# Minibinder design against a PepSY domain-containing protein

Target sequence: MKKKMFVLSLGAGALMLAAHAASAQSRNCAEHSQVVERLADRWGESRQSMGLAANNSVIEVFASLETGTWTITVTEPGGPTCLVASGQAYQVLAEALPNTDAPA

Starting binder: SSVIERFNSAVESAYESDISLEEQKKQFEKLRDELKAEVEYLAKNGDKKELKFYLIYLDKAEFAIEILEDQIKQQN

Predicted structure:
Amino acid sequence: MKKKMFVLSLGAGALMLAAHAASAQSRNCAEHSQVVERLADRWGESRQSMGLAANNSVIEVFASLETGTWTITVTEPGGPTCLVASGQAYQVLAEALPNTDAPA
Amino acid sequence: SSVIERFNSAVESAYESDISLEEQKKQFEKLRDELKAEVEYLAKNGDKKELKFYLIYLDKAEFAIEILEDQIKQQN
């Protein structure tokens, strides 16, 4: 029986995730506040949405309605915020924020 | 072509486990230099919206270089 191969197969996904997380140290990553400040102050990109990814990382989408430029970041729990992608032609759905920002 | 594609290609190389911080920084430095040339051209020959778009991407590339330099110093 190939018990070692079976264990390696089950662990391969975890090892790839761990290797990807270790690669996050060598990626375009900085403290969340530093990244958010640069996005807002230099690029005019404000946070539009956020979500939790499968590995408990927080995905955040920032965009400028003036330029149409946008940035996606990922932040691992307790870790830095890393740039994942950037683009143009960002479109906002014509929908108000449903929560505490509704003044009426 | 697309500065966005080149920026994202440089970002994606960061997720490959075999690329060094120095190699990733070099990719952003190449992009920065290309963006500087495009900004110079657009300042003479382009419209203001396009110039502003390229200036934002130039700053994004410069920010990427800046944080990679910090990460390299922390490794050493």

None of these binders has been made or assayed, so all structures and effects on binding are predictions.

## Helix 3 and its surroundings

Round 1 gives the binder serine in place of Glu16, a loop residue with no steady target contact, and phenylalanine in place of Leu68, which grazes target Ser26, Arg27 and Asn28. Predicted affinity falls. No reliable pose emerges to show which substitution is responsible, and the starting binder remains the parent sequence.

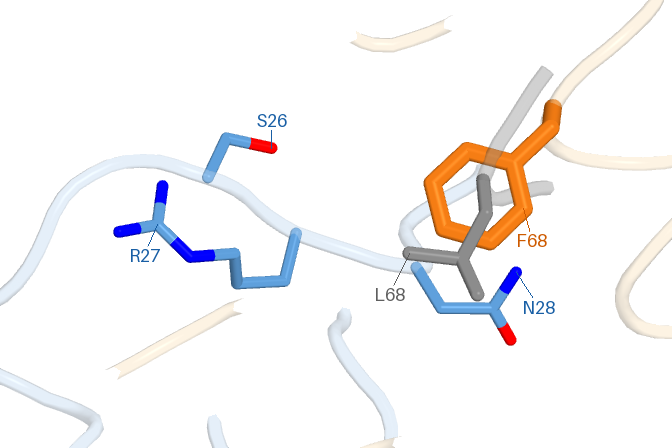
Phenylalanine in place of Leu68 near target Ser26, Arg27 and Asn28, with the old side chain gray, the new one orange and the target blue. In every panel, a dashed line is a polar contact in that particular model; the description keeps to bonds found in a majority of the models.

Round 2 puts tyrosine in place of Lys52 and histidine in place of Tyr57. The lysine forms a salt bridge with target Glu66 and rests on Thr67, while Tyr57 hydrogen-bonds to target Ser86 and the Gly87 backbone. The variant badly underperforms in silico and is dropped. Its placement is uncertain, but losing the charge pair or the larger ring could be to blame.

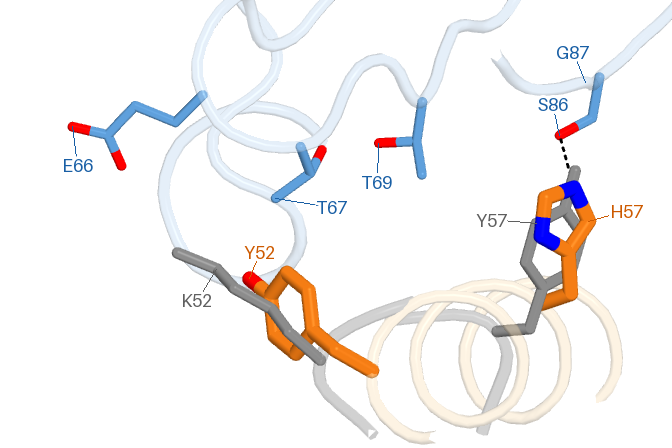
Tyrosine in place of Lys52 and histidine in place of Tyr57, with target Glu66, Thr67, Ser86 and Gly87.

Round 3 tries leucine in place of Ile67, which lies against target Asn28, Cys29 and Ala30. Predicted affinity rises, and this becomes the parent sequence. Leucine keeps only the Asn28 and Cys29 contacts, so the gain may come from shape or from its greater preference for helices.

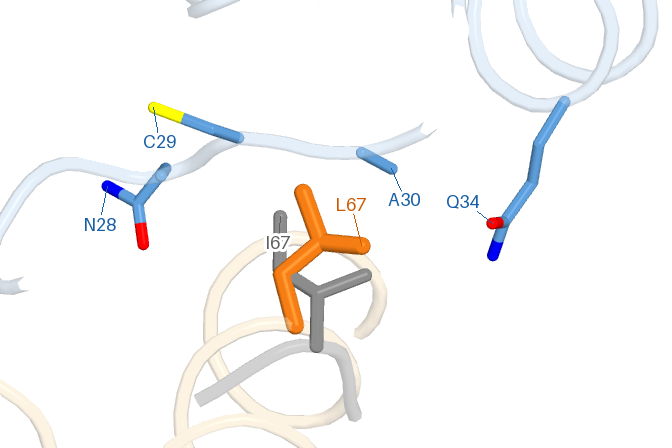
Leucine in place of Ile67, beside target Asn28, Cys29 and Ala30.

In round 4, phenylalanine in place of Tyr57 removes the hydroxyl from a residue hydrogen-bonded to target Ser86 and Gly87. Predicted affinity is about level, and tyrosine stays. The ring sits against both residues without those bonds, suggesting that packing is what matters here.

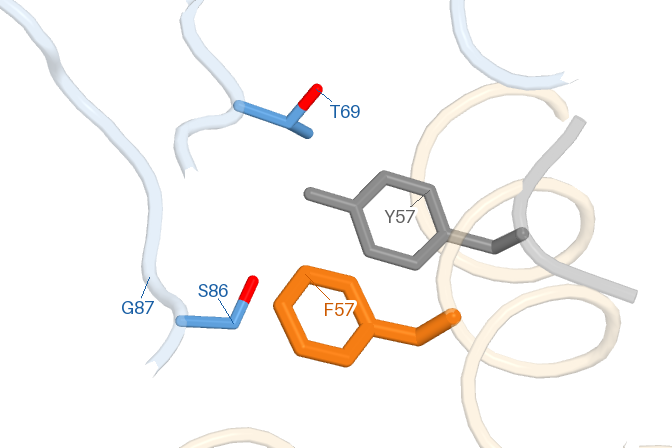
Phenylalanine in place of Tyr57, with target Ser86 and Gly87.

Round 5 has leucine in place of Lys52, the partner of target Glu66 and Thr67. The variant is predicted to bind far worse and is discarded. It has no dependable pose, but like tyrosine, leucine cannot pair with the glutamate, so the positive charge probably matters.

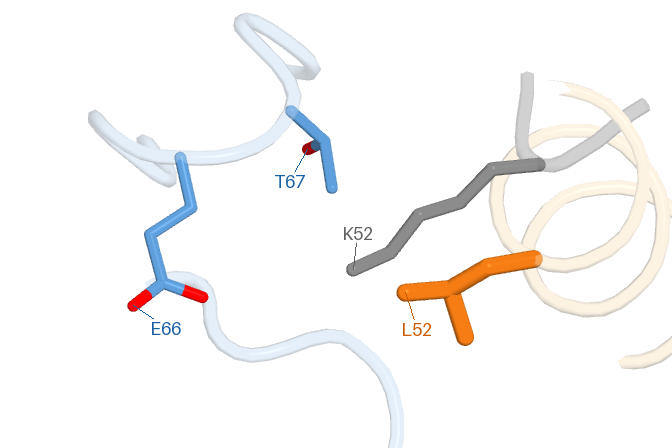
Leucine in place of Lys52, near target Glu66 and Thr67.

## The target's Arg27 loop and nearby strand

Round 6 changes helix 2, with aspartate in place of Leu21 and isoleucine in place of Gln24. The leucine only brushes target Gln25, and the glutamine Arg27 and Asn28. The pair outperforms the parent sequence in silico and is kept. Asp21 forms a salt bridge with target Arg27, Ile24 packs against it, and the backbones of binder Ala14 and Glu16 gain hydrogen bonds to it. Surrounding the arginine plausibly helps, though neither substitution is tested alone.

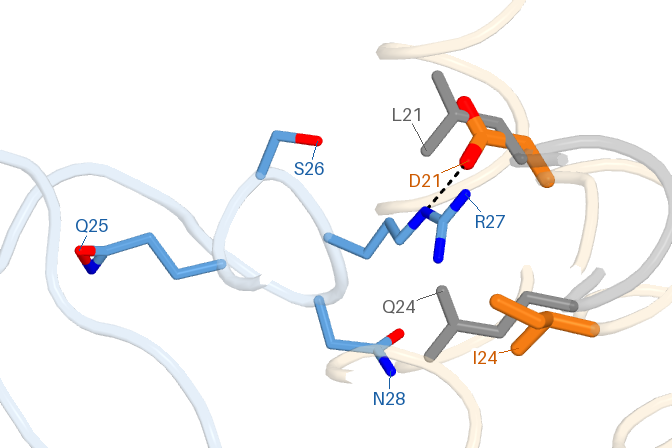
Aspartate in place of Leu21 and isoleucine in place of Gln24, with target Gln25 to Asn28.

Round 7 brings arginine in place of Tyr15, which hydrogen-bonds to the target's Leu83 backbone, and proline in place of binder Glu66, which pairs with target Arg38. Predicted affinity is much lower, and neither is retained. Both interactions vanish, and binder Leu67 leaves target Asn28 and Cys29. Proline may also distort helix 3.

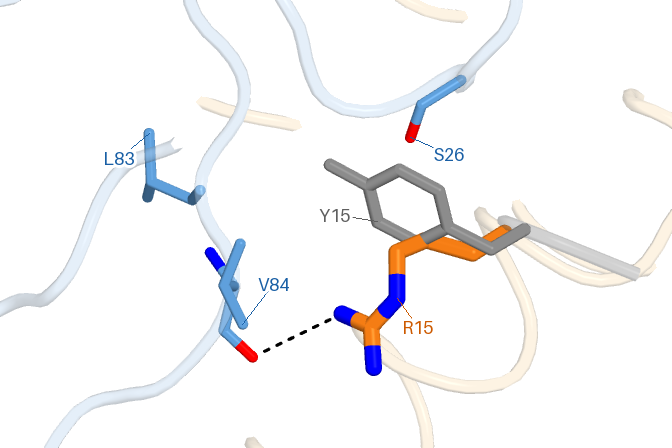
Arginine in place of Tyr15 near target Leu83 and Val84, with the old binder laid onto the new pose.

Round 8 uses glycine in place of Ala14, which touches target Arg27 and hydrogen-bonds to it through the binder backbone. The result is predicted to bind better and carries forward. Glycine adds a backbone-to-backbone bond with Arg27, perhaps because losing the methyl lets the chains approach more closely.

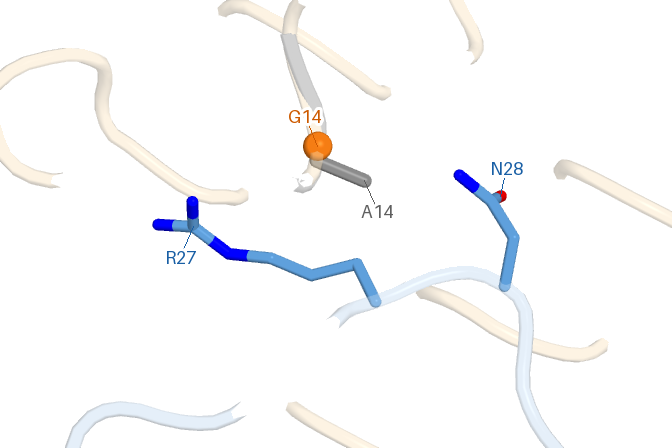
Glycine in place of Ala14, beside target Arg27 and Asn28.

Round 9 places glutamine at binder position 8 in place of Asn8, which rests on target Ala85 and hydrogen-bonds to the Ser86 backbone. Predicted affinity falls steeply, so asparagine stays. Glutamine keeps the bond, but binder Ile4 loses target Gly87 and Gln88, and binder Tyr15 loses its bond to Leu83. The extra length seems to unseat helix 1.

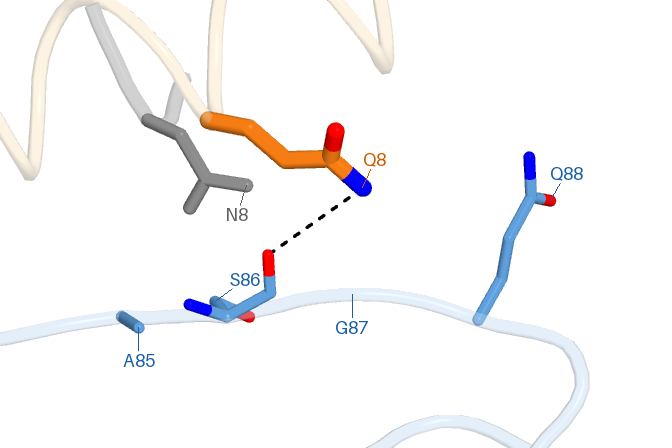
Glutamine in place of Asn8, along target Ala85 to Gln88.

Round 10 combines glutamine in place of Asn8 with leucine in place of Val11, which sits on target Leu83 and Val84. This variant underperforms the parent sequence in silico and is set aside. The pose shifts, with Leu11 on target Val84 and Ala85, and binder Ile4 and Phe7 losing their contacts. Leucine may soften the glutamine's cost without cancelling it.

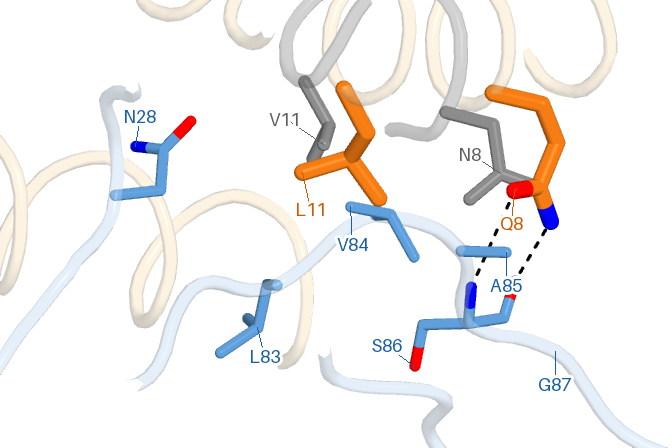
Leucine in place of Val11 and glutamine in place of Asn8, along target Leu83 to Gly87.

## Around target Asn28 and Trp43

Round 11 introduces aspartate in place of Phe28, which contacts target Asn28, and phenylalanine in place of Asp59, which pairs with target Arg38 and Arg42 and hydrogen-bonds to Trp43. Predicted affinity is far lower, and the parent sequence stands. No trustworthy pose results. Stripping an acid from a basic patch is a likely cost, though a charge at position 28 could also upset the fold.

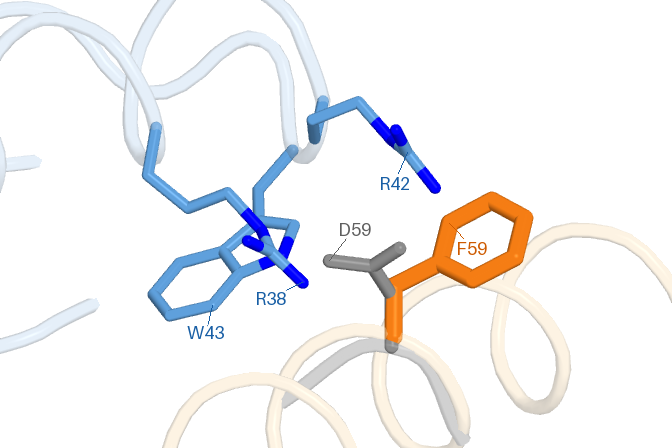
Phenylalanine in place of Asp59 by target Arg38, Arg42 and Trp43, with the variant laid onto the earlier pose.

Round 12 has isoleucine in place of Val11, which lies on target Leu83 and Val84, and glutamate in place of Leu55, which has no lasting contact. Predicted affinity is higher, and both are adopted. Ile11 keeps valine's contacts and also touches and hydrogen-bonds to target Asn28, the latter through its backbone, while binder Phe28 draws away. Glu55 stays clear of the target, making isoleucine the likelier, though unproven, contributor.

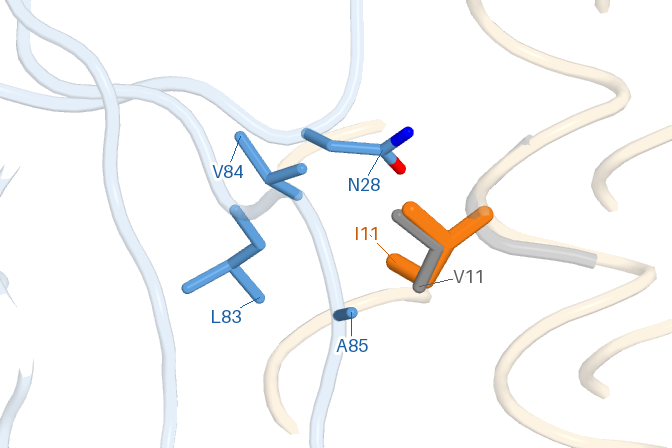
Isoleucine in place of Val11, with target Asn28, Leu83 and Val84.

Round 13 tests tyrosine in place of Phe28, now scarcely touching target Asn28. The variant is predicted to bind much worse and is not kept. Tyrosine hydrogen-bonds to Asn28, but the pose shifts and binder Ile4 and Asn8 lose packing. The new bond apparently cannot make up for the displacement.

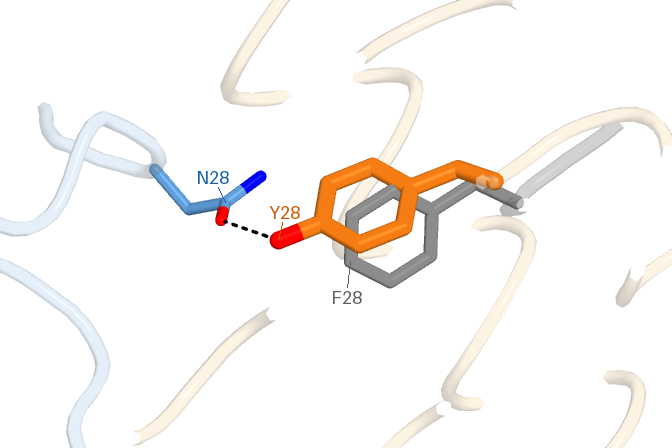
Tyrosine in place of Phe28, beside target Asn28.

Round 14 puts leucine in place of Phe7, tyrosine in place of Lys60 and histidine in place of Phe63. Phe7 rests on target Ser86, and Phe63 on Val35, Arg38 and Trp43. Lys60 lies along target Trp43, pairs with Glu45 and hydrogen-bonds to Thr71, Ser86 and the Trp70 backbone. Predicted affinity falls sharply, and all are dropped. Without a credible pose the blame cannot be divided, though tyrosine could hardly reproduce the lysine's network.

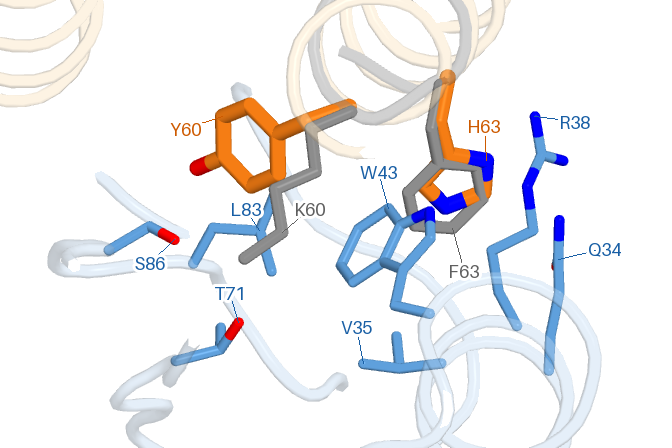
Tyrosine in place of Lys60 and histidine in place of Phe63 near target Arg38, Trp43 and Thr71, with the variant laid onto the earlier pose.

## The target strand from Leu83 to Gly87

Round 15 returns to phenylalanine in place of Tyr57, still hydrogen-bonded to target Ser86 and Gly87. Predicted affinity is essentially unchanged, as is the parent sequence. The ring covers both residues, so the hydroxyl again looks dispensable.

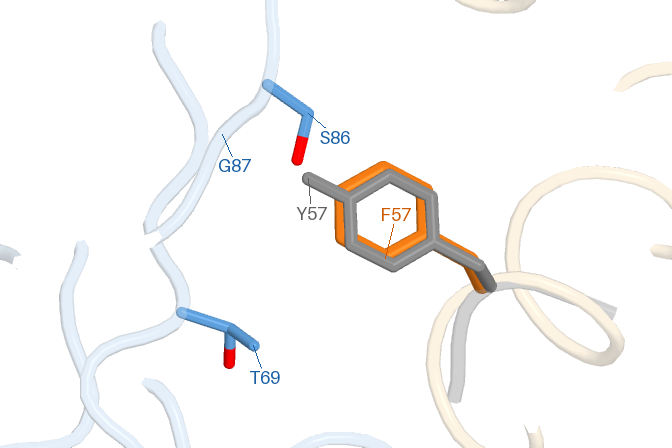
Phenylalanine in place of Tyr57, near target Thr69, Ser86 and Gly87.

Round 16 tries tyrosine in place of Ile11, which nestles against target Asn28, Leu83 and Val84. It underperforms by a wide margin in silico and is discarded. Tyrosine touches the same residues, but the backbone bond to Asn28 goes and binder Ile4 and Asn8 lose packing as the pose shifts. The ring is probably too bulky.

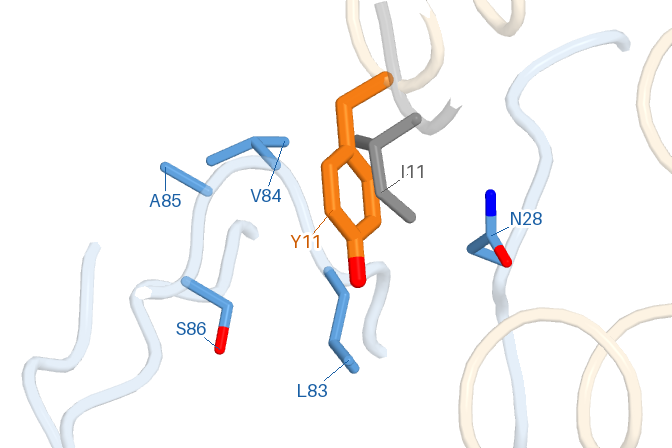
Tyrosine in place of Ile11, with target Asn28, Leu83 and Val84.

Round 17 puts arginine in place of Ile11, at that same site. Predicted affinity is far lower, so isoleucine stays. No convincing pose is found, but a long, charged side chain seems ill suited to this tight, largely nonpolar spot.

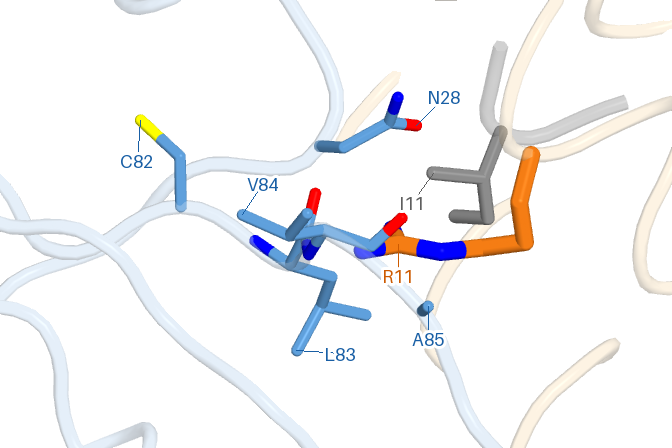
Arginine in place of Ile11 near target Asn28, Leu83 and Val84, with the variant laid onto the earlier pose.

Round 18 combines valine in place of Glu12, phenylalanine in place of Tyr57 and leucine in place of Ala64. Only the tyrosine has steady contacts, with target Ser86 and Gly87. The variant outperforms the parent sequence in silico and replaces it. Leu64 and binder Tyr15 now contact target Asn28, Phe57 covers Ser86 and Gly87, and Val12 makes no stable contact. Since phenylalanine alone makes little difference, Leu64 is a plausible source of the gain, though it is not isolated.

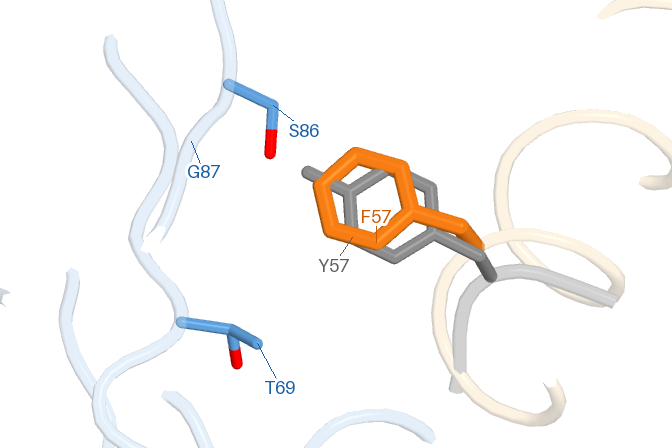
Phenylalanine in place of Tyr57, over target Ser86 and Gly87.

## What the target wants

The round 18 design is the best overall, with a confidently modelled interface and much higher predicted affinity than the starting binder.

Final sequence: SSVIERFNSAIVSGYESDISDEEIKKQFEKLRDELKAEVEYLAKNGDKKELKFYEIFLDKAEFLIELLEDQIKQQN

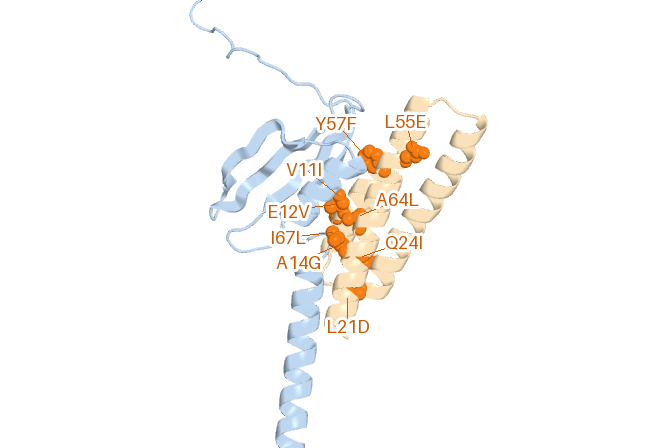
The final complex, with the target pale blue, the binder pale orange and side chains that differ from the start as orange spheres.

On helix 3, the predictions favor complementary charges: binder Asp59 and Glu66 facing target Arg38 and Arg42, and Lys60 facing Glu45. Lys52 also resists replacement, although its salt bridge is absent from the final model. Binder Ile56 and Phe63 supply nonpolar packing on target Trp43, and position 57 accepts tyrosine or phenylalanine.

Along the target strand, they favor the short Asn8, a compact branched residue such as Ile11, and retaining Tyr15. Around target Arg27 and Asn28, they favor binder Gly14, acidic Asp21 and aliphatic Ile24, Leu64 and Leu67, though only Gly14 and Leu67 are tested singly.

The models argue against removing the helix 3 charges, lengthening residue 8, putting a large or charged side chain at 11, or making residue 28 more polar. A new hydrogen bond is not expected to help if it comes with a displaced helix 1.